Substitutions in an antibody Fv against Psychrosphaera acylphosphatase

The binder covers a mostly helical face of Psychrosphaera acylphosphatase, where charged side chains border a hydrophobic patch that runs into a loop. All structures and binding effects described here come from computation, not measurement.

Target sequence: MKTYKYIVTGKVQGVWFRKNTKQIATQLGMTGYANNLVTGQVKVMATGTDEQHKELKAFLHVGSENAEVQTVDTEEMPQTSFEDFTTG

Starting Fv: VH: EVKLVESGGGLVQPGGSRKLSCAASGFTFSNYNMAWVRQAPGKGPEWVAFIKSDGSEKYYADTVTGRFTISRENAKNTLYLEMSSLRSEDTAMYYCARYLGGDQPFYFIFYWGQGTSVTVSS VL: DVVMTQTPLSLPVSLGDQASISCRSSQSLLHSNGNTLLHWYLQKPGQSPKLLIYKVSILDSGVPDRFSGSGSGTDFTLKISRVEAEDLGVYFCSQTVQLPYTFGGGTKLEIK

Predicted starting complex, target first:
Amino acid sequence: MKTYKYIVTGKVQGVWFRKNTKQIATQLGMTGYANNLVTGQVKVMATGTDEQHKELKAFLHVGSENAEVQTVDTEEMPQTSFEDFTTG
Amino acid sequence: EVKLVESGGGLVQPGGSRKLSCAASGFTFSNYNMAWVRQAPGKGPEWVAFIKSDGSEKYYADTVTGRFTISRENAKNTLYLEMSSLRSEDTAMYYCARYLGGDQPFYFIFYWGQGTSVTVSS
Amino acid sequence: DVVMTQTPLSLPVSLGDQASISCRSSQSLLHSNGNTLLHWYLQKPGQSPKLLIYKVSILDSGVPDRFSGSGSGTDFTLKISRVEAEDLGVYFCSQTVQLPYTFGGGTKLEIK
């Protein structure tokens, strides 16, 4: 189990991106959160297996239907336990 | 570990019928859109049919419309392809395909099965 | 239908060579939301295809960084900076802009 921080840049707020991220992460069995940043980016913190992260990262690069993802900056973080996957 | 295992292939005469199965494991099958993709010897893959995760929508290539039916049993984690009126040009390796999760129009195949061979020959 | 044309059909190389594979589509693969939906798969000998690159240039996790993808509109390229034995096989491009989703005919990367 590993924790990664994903900083998603692009047209990613106001387009259901966080809701879709929560849906996918939950379906995969991951925990963490997806939060809007004041910069217009979305910060995703997620804990899961390498296989789960592989699929989540692919989704973040694709985004929700109306999202326009430019970059996904990935950083490994100290392993962190979350109870569920939330949005903020 | 995601696993997709196809079965039901073999030799069949022109005009015959076959039902292919794909057993899925290692993921929650009912959350994922699925497809069948075939590959004739020495050729590129050809998308054959698509089915939504809940079975609500199905789409077919023109080459198989009216002859093939895609279906799924979510309770059994199984995808099916019923093939009828088979022709020599249907000879191919048939792959079960799972897309990336979510309800996106960006359907690239994230996992491919091992394939089952169908040969249509008299 | 969107026709995908790959060149060359066969690409003989020596190990350590740079390799370049072209994929051309009959119409733009740019979706109205700004995404270009061009993907690459590798089929190693005796195996099923596996995802290599999606959305033109994004490497699937675990794919070595000697692979790169580029292009836009209708012209796309996959490059390998130094071919290794594990890279041999048939490369397919694919579009998912519209149904039917289509694939190229393949480029076989093989030893001279």

Numbering is sequential along each chain. Binder residues are marked heavy or light, and unmarked residues belong to the target. Each candidate is built on, and compared with, the best design so far, called the incumbent.

At the start, heavy L100 in CDR-H3 lies against E55, A58, F59 and V62. Heavy R98 forms a salt bridge with E55, and light D60 forms one with K54. Light Y54, in the framework, rests on A58 and H61.

Heavy F106G + F110L + Y111E is predicted to weaken binding greatly. All three sit in CDR-H3. Heavy F110 spans K54, E55 and A58, whereas leucine reaches only E55. Heavy Y111 hydrogen-bonds to E51, whereas glutamate makes no lasting contact and may be repelled. Heavy 106 has no stable contact in either form, though glycine could loosen the loop. The blame cannot be divided, and the starting design stays.

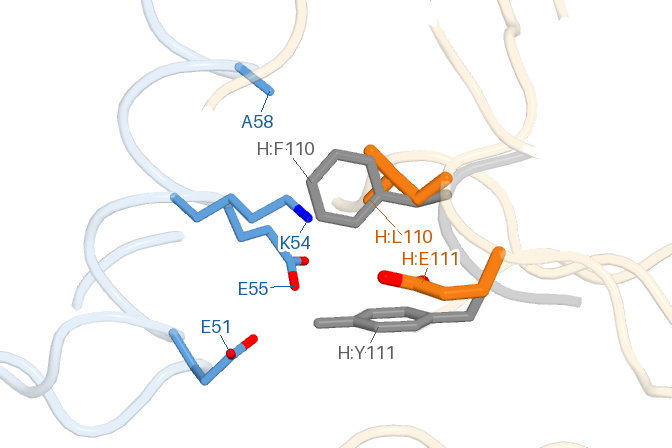
Heavy F110L + Y111E beside E51, K54, E55 and A58, with old side chains gray, new ones orange and target residues blue. Each close-up shows one of several predicted models, with close polar atoms joined by dashes; the text counts only contacts that most of the models share.

Heavy G101L + light G34T is a predicted gain for binding. The CDR-H3 glycine only grazes I24, E55 and F59, while leucine settles against I24 and L28. In CDR-L1, threonine turns a glancing approach to E68 into packing. Heavy N31 loses Q27, but filling space beside the two glycines plausibly outweighs that. Neither substitution can take sole credit, and both enter the incumbent.

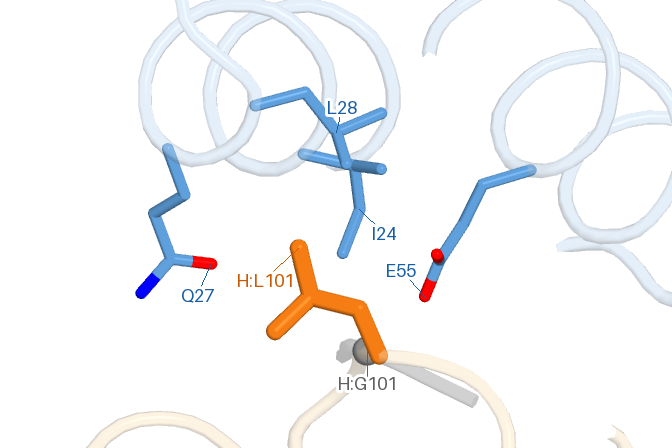
Heavy G101L among I24, Q27, L28 and E55.

In the calculation, heavy L100E appears to compromise binding severely. The leucine sits on A58, F59 and V62, and with glutamate the complex has no reliable placement. Burying a carboxylate in a hydrophobic patch, close to acidic E55, is the likely cost. Leucine stays.

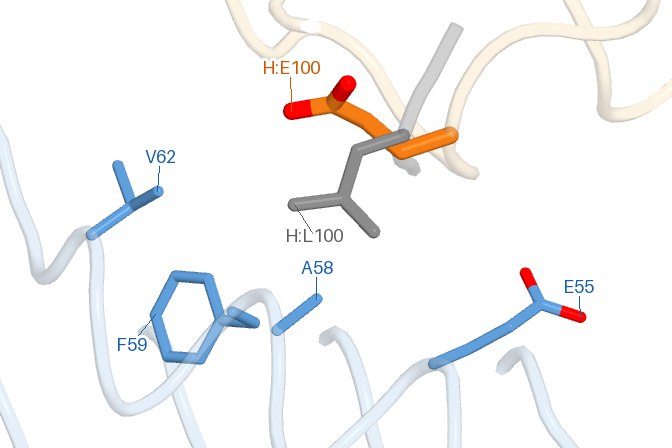
Heavy L100E with E55, A58, F59 and V62.

Heavy L100I + light T34S + light Y54D is expected to be highly detrimental relative to the incumbent. No trustworthy pose emerges, so new contacts cannot be read. Isoleucine changes the branching against A58, F59 and V62, serine removes a methyl group near E68, and aspartate replaces the ring on A58 and H61 with a charge. Any of these could contribute, and all are dropped.

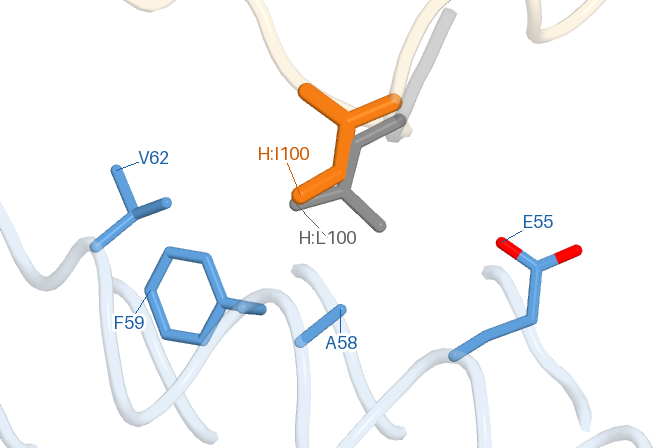
Heavy L100I with E55, A58, F59 and V62.

As far as predicted binding goes, light K55N + I58S is detrimental. In CDR-L2, light K55 hydrogen-bonds to the H61 backbone and light I58 leans on H61. Asparagine merely brushes V62, and serine hardly reaches H61. Light N35 gains a hydrogen bond to the V62 backbone, while heavy L100 loses F59. The shorter side chains seem unable to hold H61, and the incumbent stands.

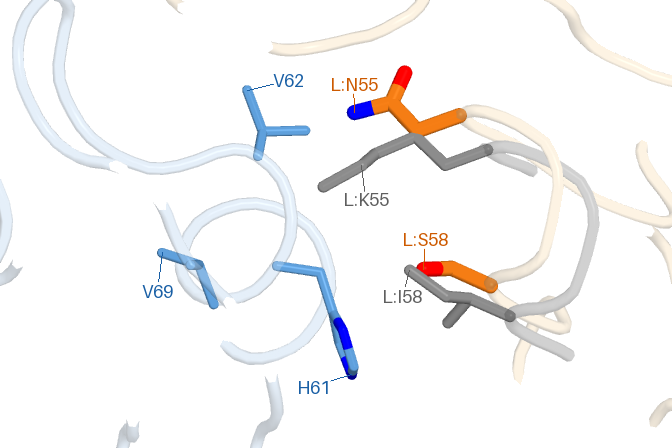
Light K55N + I58S near H61, V62 and V69.

The next candidate is heavy Q104N. Predicted call: essentially no change in binding. This CDR-H3 glutamine packs against E65 and hydrogen-bonds to its backbone. The shorter asparagine lies against V62 instead, and heavy L100 loses F59. The hydrogen bond looks dispensable, but with nothing gained, glutamine stays.

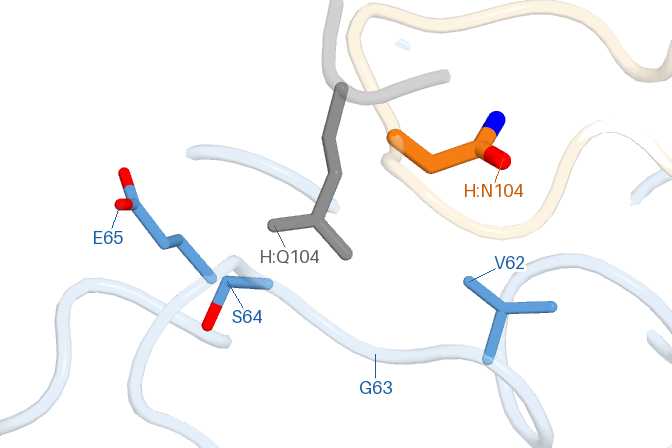
Heavy Q104N beside V62, G63, S64 and E65.

Heavy R98H + light K55S sharply weakens modelled binding. Histidine, shorter than arginine and mostly uncharged, gives up the CDR-H3 salt bridge and scarcely meets E55. Serine loses the hydrogen bond to the H61 backbone. Heavy Y107 picks up V62, while heavy L100 loses F59. Both long, basic side chains probably supply useful reach, though their effects are not separated here. Both are retained.

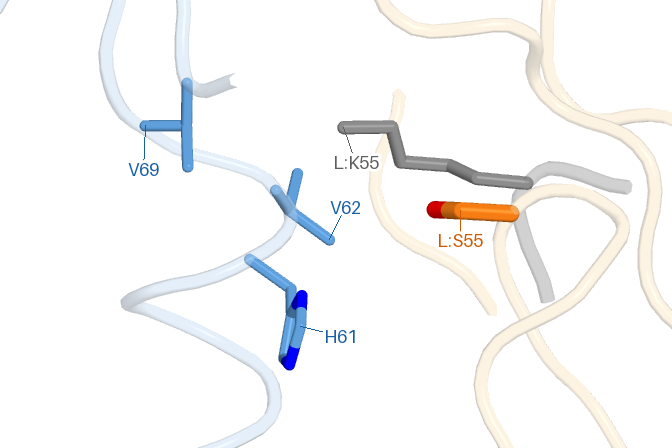
Light K55S near H61, V62 and V69.

Heavy L101F is a computed loss for binding. Leucine touches I24 and L28, while phenylalanine keeps I24 but trades L28 for Q27. Heavy Q104 gains F59 without making up the difference. The branched aliphatic side chain apparently fits this hydrophobic spot better than a flat ring, and it stays.

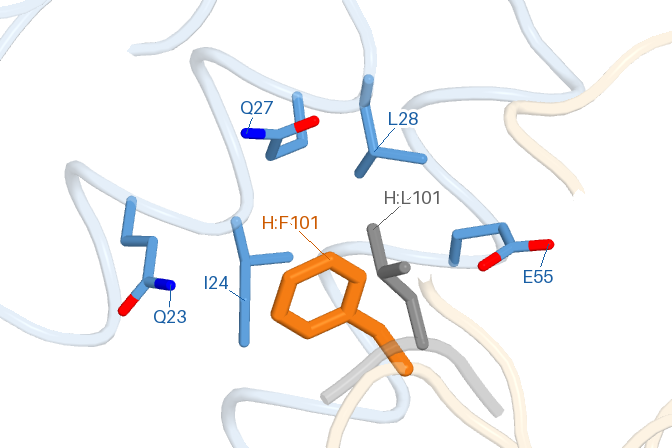
Heavy L101F among Q23, I24, Q27, L28 and E55.

By the prediction, heavy F106W appears to boost binding. In the incumbent, heavy F106 lies against V62, and tryptophan does too. Around it, heavy Y107 gains packing on V62 and a hydrogen bond to the G63 backbone, and light N35 bonds to the V62 backbone, although heavy L100 loses F59. The larger ring may help seat its neighbors on the target loop. It joins the incumbent.

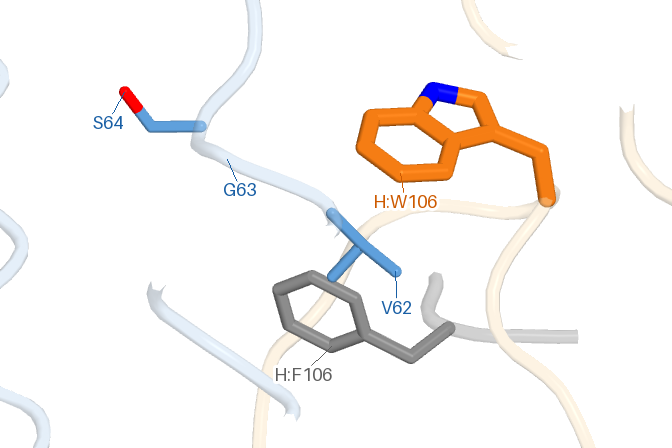
Heavy F106W beside V62, G63 and S64, with the old binder laid onto the new pose.

Heavy Y32H + heavy L101N + light N35L is likely, in the model, to be much worse for binding than the incumbent. In CDR-H1, histidine loses the tyrosine's hydrogen bond to E55. Heavy L101 now covers I24, Q27 and L28, but polar asparagine keeps only I24. Leucine at light 35, in CDR-L1, touches V62 but cannot hydrogen-bond to its backbone through the side chain. Heavy Q104 also loses E65, and light K55 loses V62. Polar and hydrophobic contacts suffer together, so no single cause stands out, and the candidate is dropped.

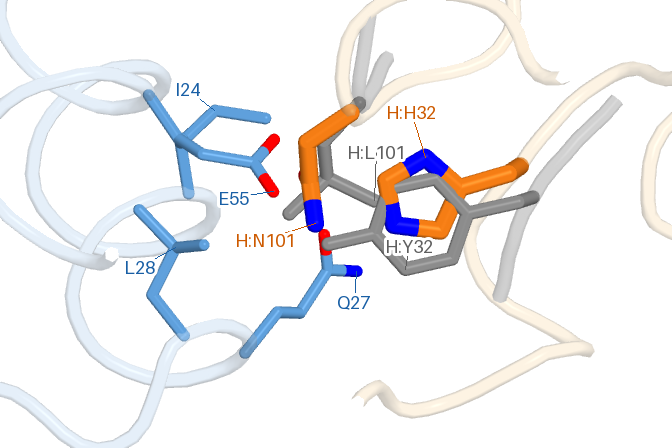
Heavy L101N + Y32H with I24, Q27, L28 and E55.

For computed binding, heavy F110Y is about neutral. Phenylalanine covers K54, E55 and A58, while tyrosine packs only against K54. The contacts do not explain why the narrower footprint costs so little. Phenylalanine stays.

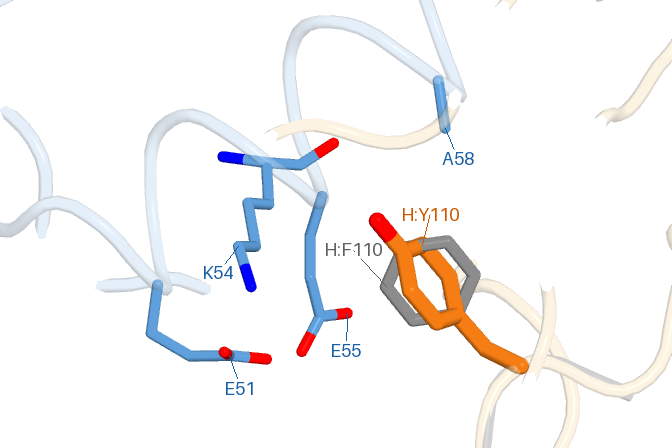
Heavy F110Y beside E51, K54, E55 and A58.

The next candidate is heavy Q104L + light Y101Q. Predicted call: little effect on binding. Leucine keeps the glutamine's packing against E65 and adds S64, again suggesting that heavy 104 needs no amide. Light 101, in CDR-L3, makes no lasting target contact with either side chain. The incumbent is unchanged.

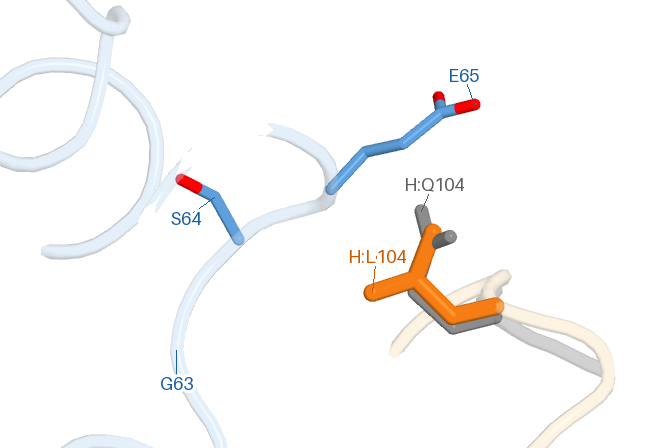
Heavy Q104L beside G63, S64 and E65.

Light Y54F + I58N weakens predicted binding. Phenylalanine preserves the tyrosine's contacts with A58 and H61, and asparagine keeps the H61 contact while adding a hydrogen bond to it. However, light N35 loses its bond to the V62 backbone. The contacts give no clear explanation, though the new hydrogen bond may not repay the loss of hydrophobic cover. Neither substitution is kept.

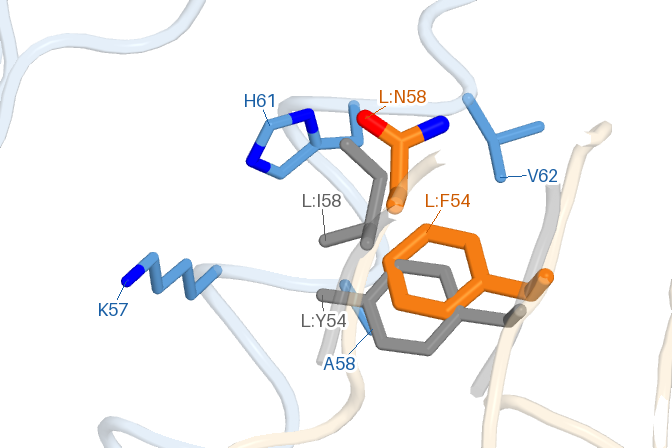
Light Y54F + I58N with K57, A58, H61 and V62.

Heavy F108D + light D60L is a large predicted loss for binding, and it leaves no dependable pose. Heavy F108, in CDR-H3, only skims A58 and V62, but aspartate would put a charge beside that hydrophobic patch and might disturb the loop. Leucine at light 60, in CDR-L2, cannot form the salt bridge with K54. Either could be responsible, and both are dropped.

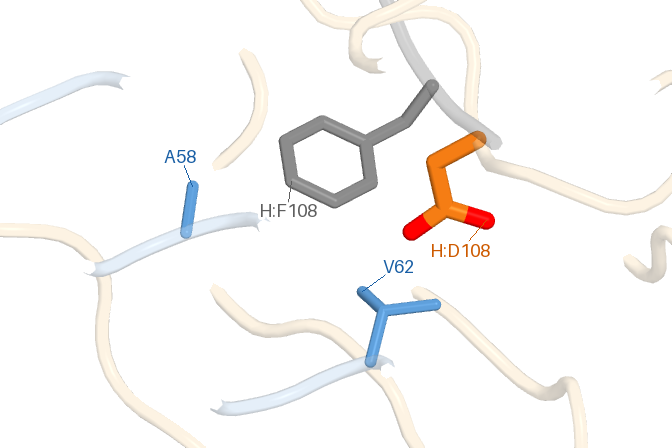
Heavy F108D near A58 and V62.

In the calculation, heavy Q104L + heavy Y107L + light Y101Q appears to boost binding. Heavy 104 still packs against E65, and light 101 still has no stable contact. Leucine at heavy 107, in CDR-H3, keeps V62 but gives up the hydrogen bond to the G63 backbone. Light N35 and light K55 lose their V62 contacts, while in CDR-L1 light N33 gains packing and a hydrogen bond at E68 and light T34 reaches V69. The other two substitutions were neutral as a pair, which points to heavy Y107L in this background. Its smaller side chain may let CDR-L1 settle against the target strand. All three are carried forward.

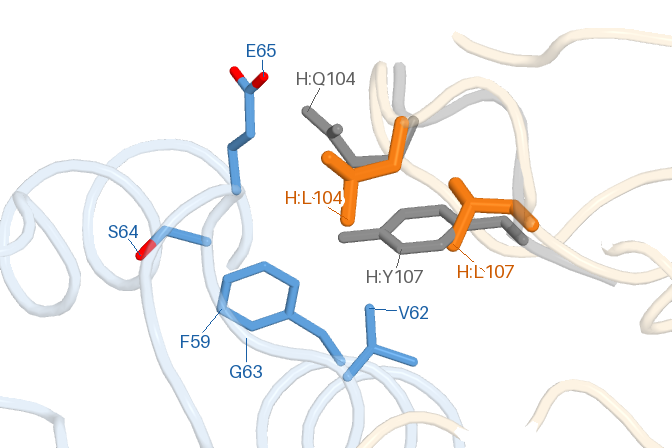
Heavy Y107L + Q104L with F59, V62, G63, S64 and E65.

Light N35D is expected to be detrimental relative to the incumbent. Asparagine only grazes V62 and A67, and aspartate grazes V62, so little changes directly. Nearby, though, light N33 loses its hold on E68 and light T34 loses V69. A negative charge near acidic E68 may push CDR-L1 away. Asparagine stays.

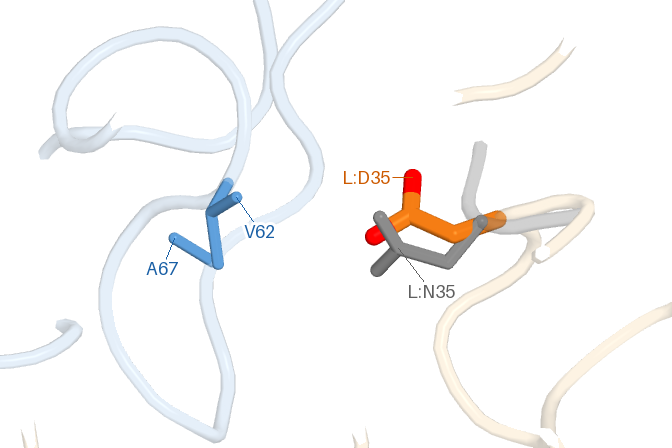
Light N35D near V62 and A67.

As far as modelled binding goes, heavy L104W + light S61G is detrimental. Tryptophan shifts heavy 104 from E65 to F59, and glycine nearly abandons the CDR-L2 serine's contact with K54. Heavy L100 gains E55 and heavy W106 gains E65, but heavy L107 loses V62. The bulky ring may rearrange CDR-H3, though the glycine could equally be the cost. The incumbent stands.

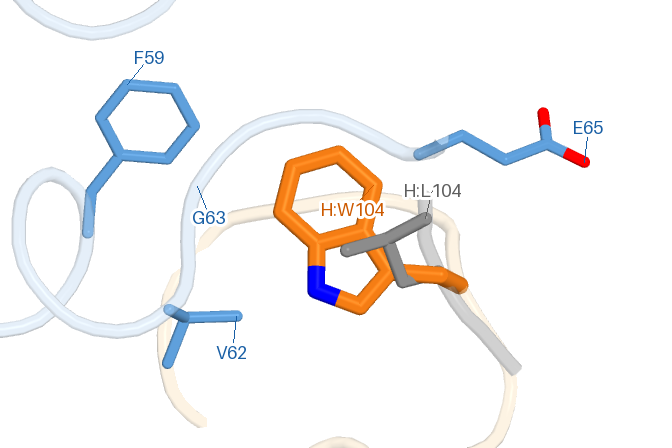
Heavy L104W among F59, V62, G63 and E65.

The best design overall carries heavy G101L + Q104L + F106W + Y107L and light G34T + Y101Q. It is predicted to bind far better than the start, with a confidently modelled interface.

Final Fv: VH: EVKLVESGGGLVQPGGSRKLSCAASGFTFSNYNMAWVRQAPGKGPEWVAFIKSDGSEKYYADTVTGRFTISRENAKNTLYLEMSSLRSEDTAMYYCARYLLGDLPWLFIFYWGQGTSVTVSS VL: DVVMTQTPLSLPVSLGDQASISCRSSQSLLHSNTNTLLHWYLQKPGQSPKLLIYKVSILDSGVPDRFSGSGSGTDFTLKISRVEAEDLGVYFCSQTVQLPQTFGGGTKLEIK

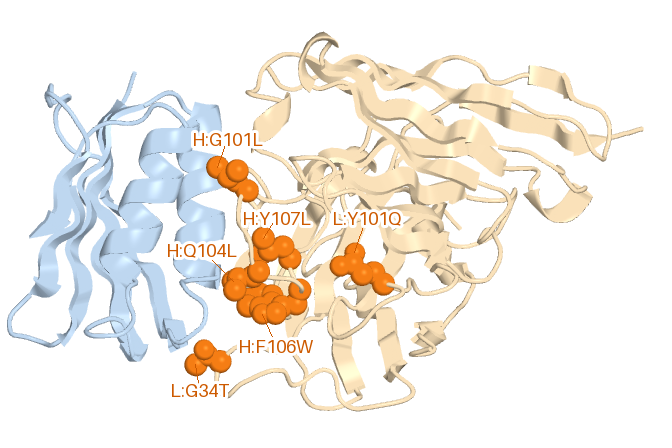
The whole final complex, with the target pale blue, the binder pale orange and side chains that differ from the start as orange spheres.

For this target, the predictions favor a hydrophobic CDR-H3 center: leucine at heavy 100 on A58, leucine at heavy 101 on I24, Q27 and L28, and heavy W106, L107 and F108 around V62. Heavy 110 accepts phenylalanine or tyrosine by K54, and heavy 104 tolerates glutamine, asparagine or leucine.

Around that center, they favor keeping matched polar partners: heavy R98 and Y32 for E55, heavy Y111 for E51, light D60 for K54, and light K55 for the H61 backbone. Light Y54 and I58 cover H61, while light N33 and T34 hydrogen-bond to E68 and the V69 backbone. Much of this support comes from combined substitutions, so individual contributions remain uncertain.

The clearest things to avoid are an acidic side chain at heavy 100 or light 35 and phenylalanine at heavy 101. Candidates that shorten the side chains reaching E55 and H61 also fare poorly in the predictions.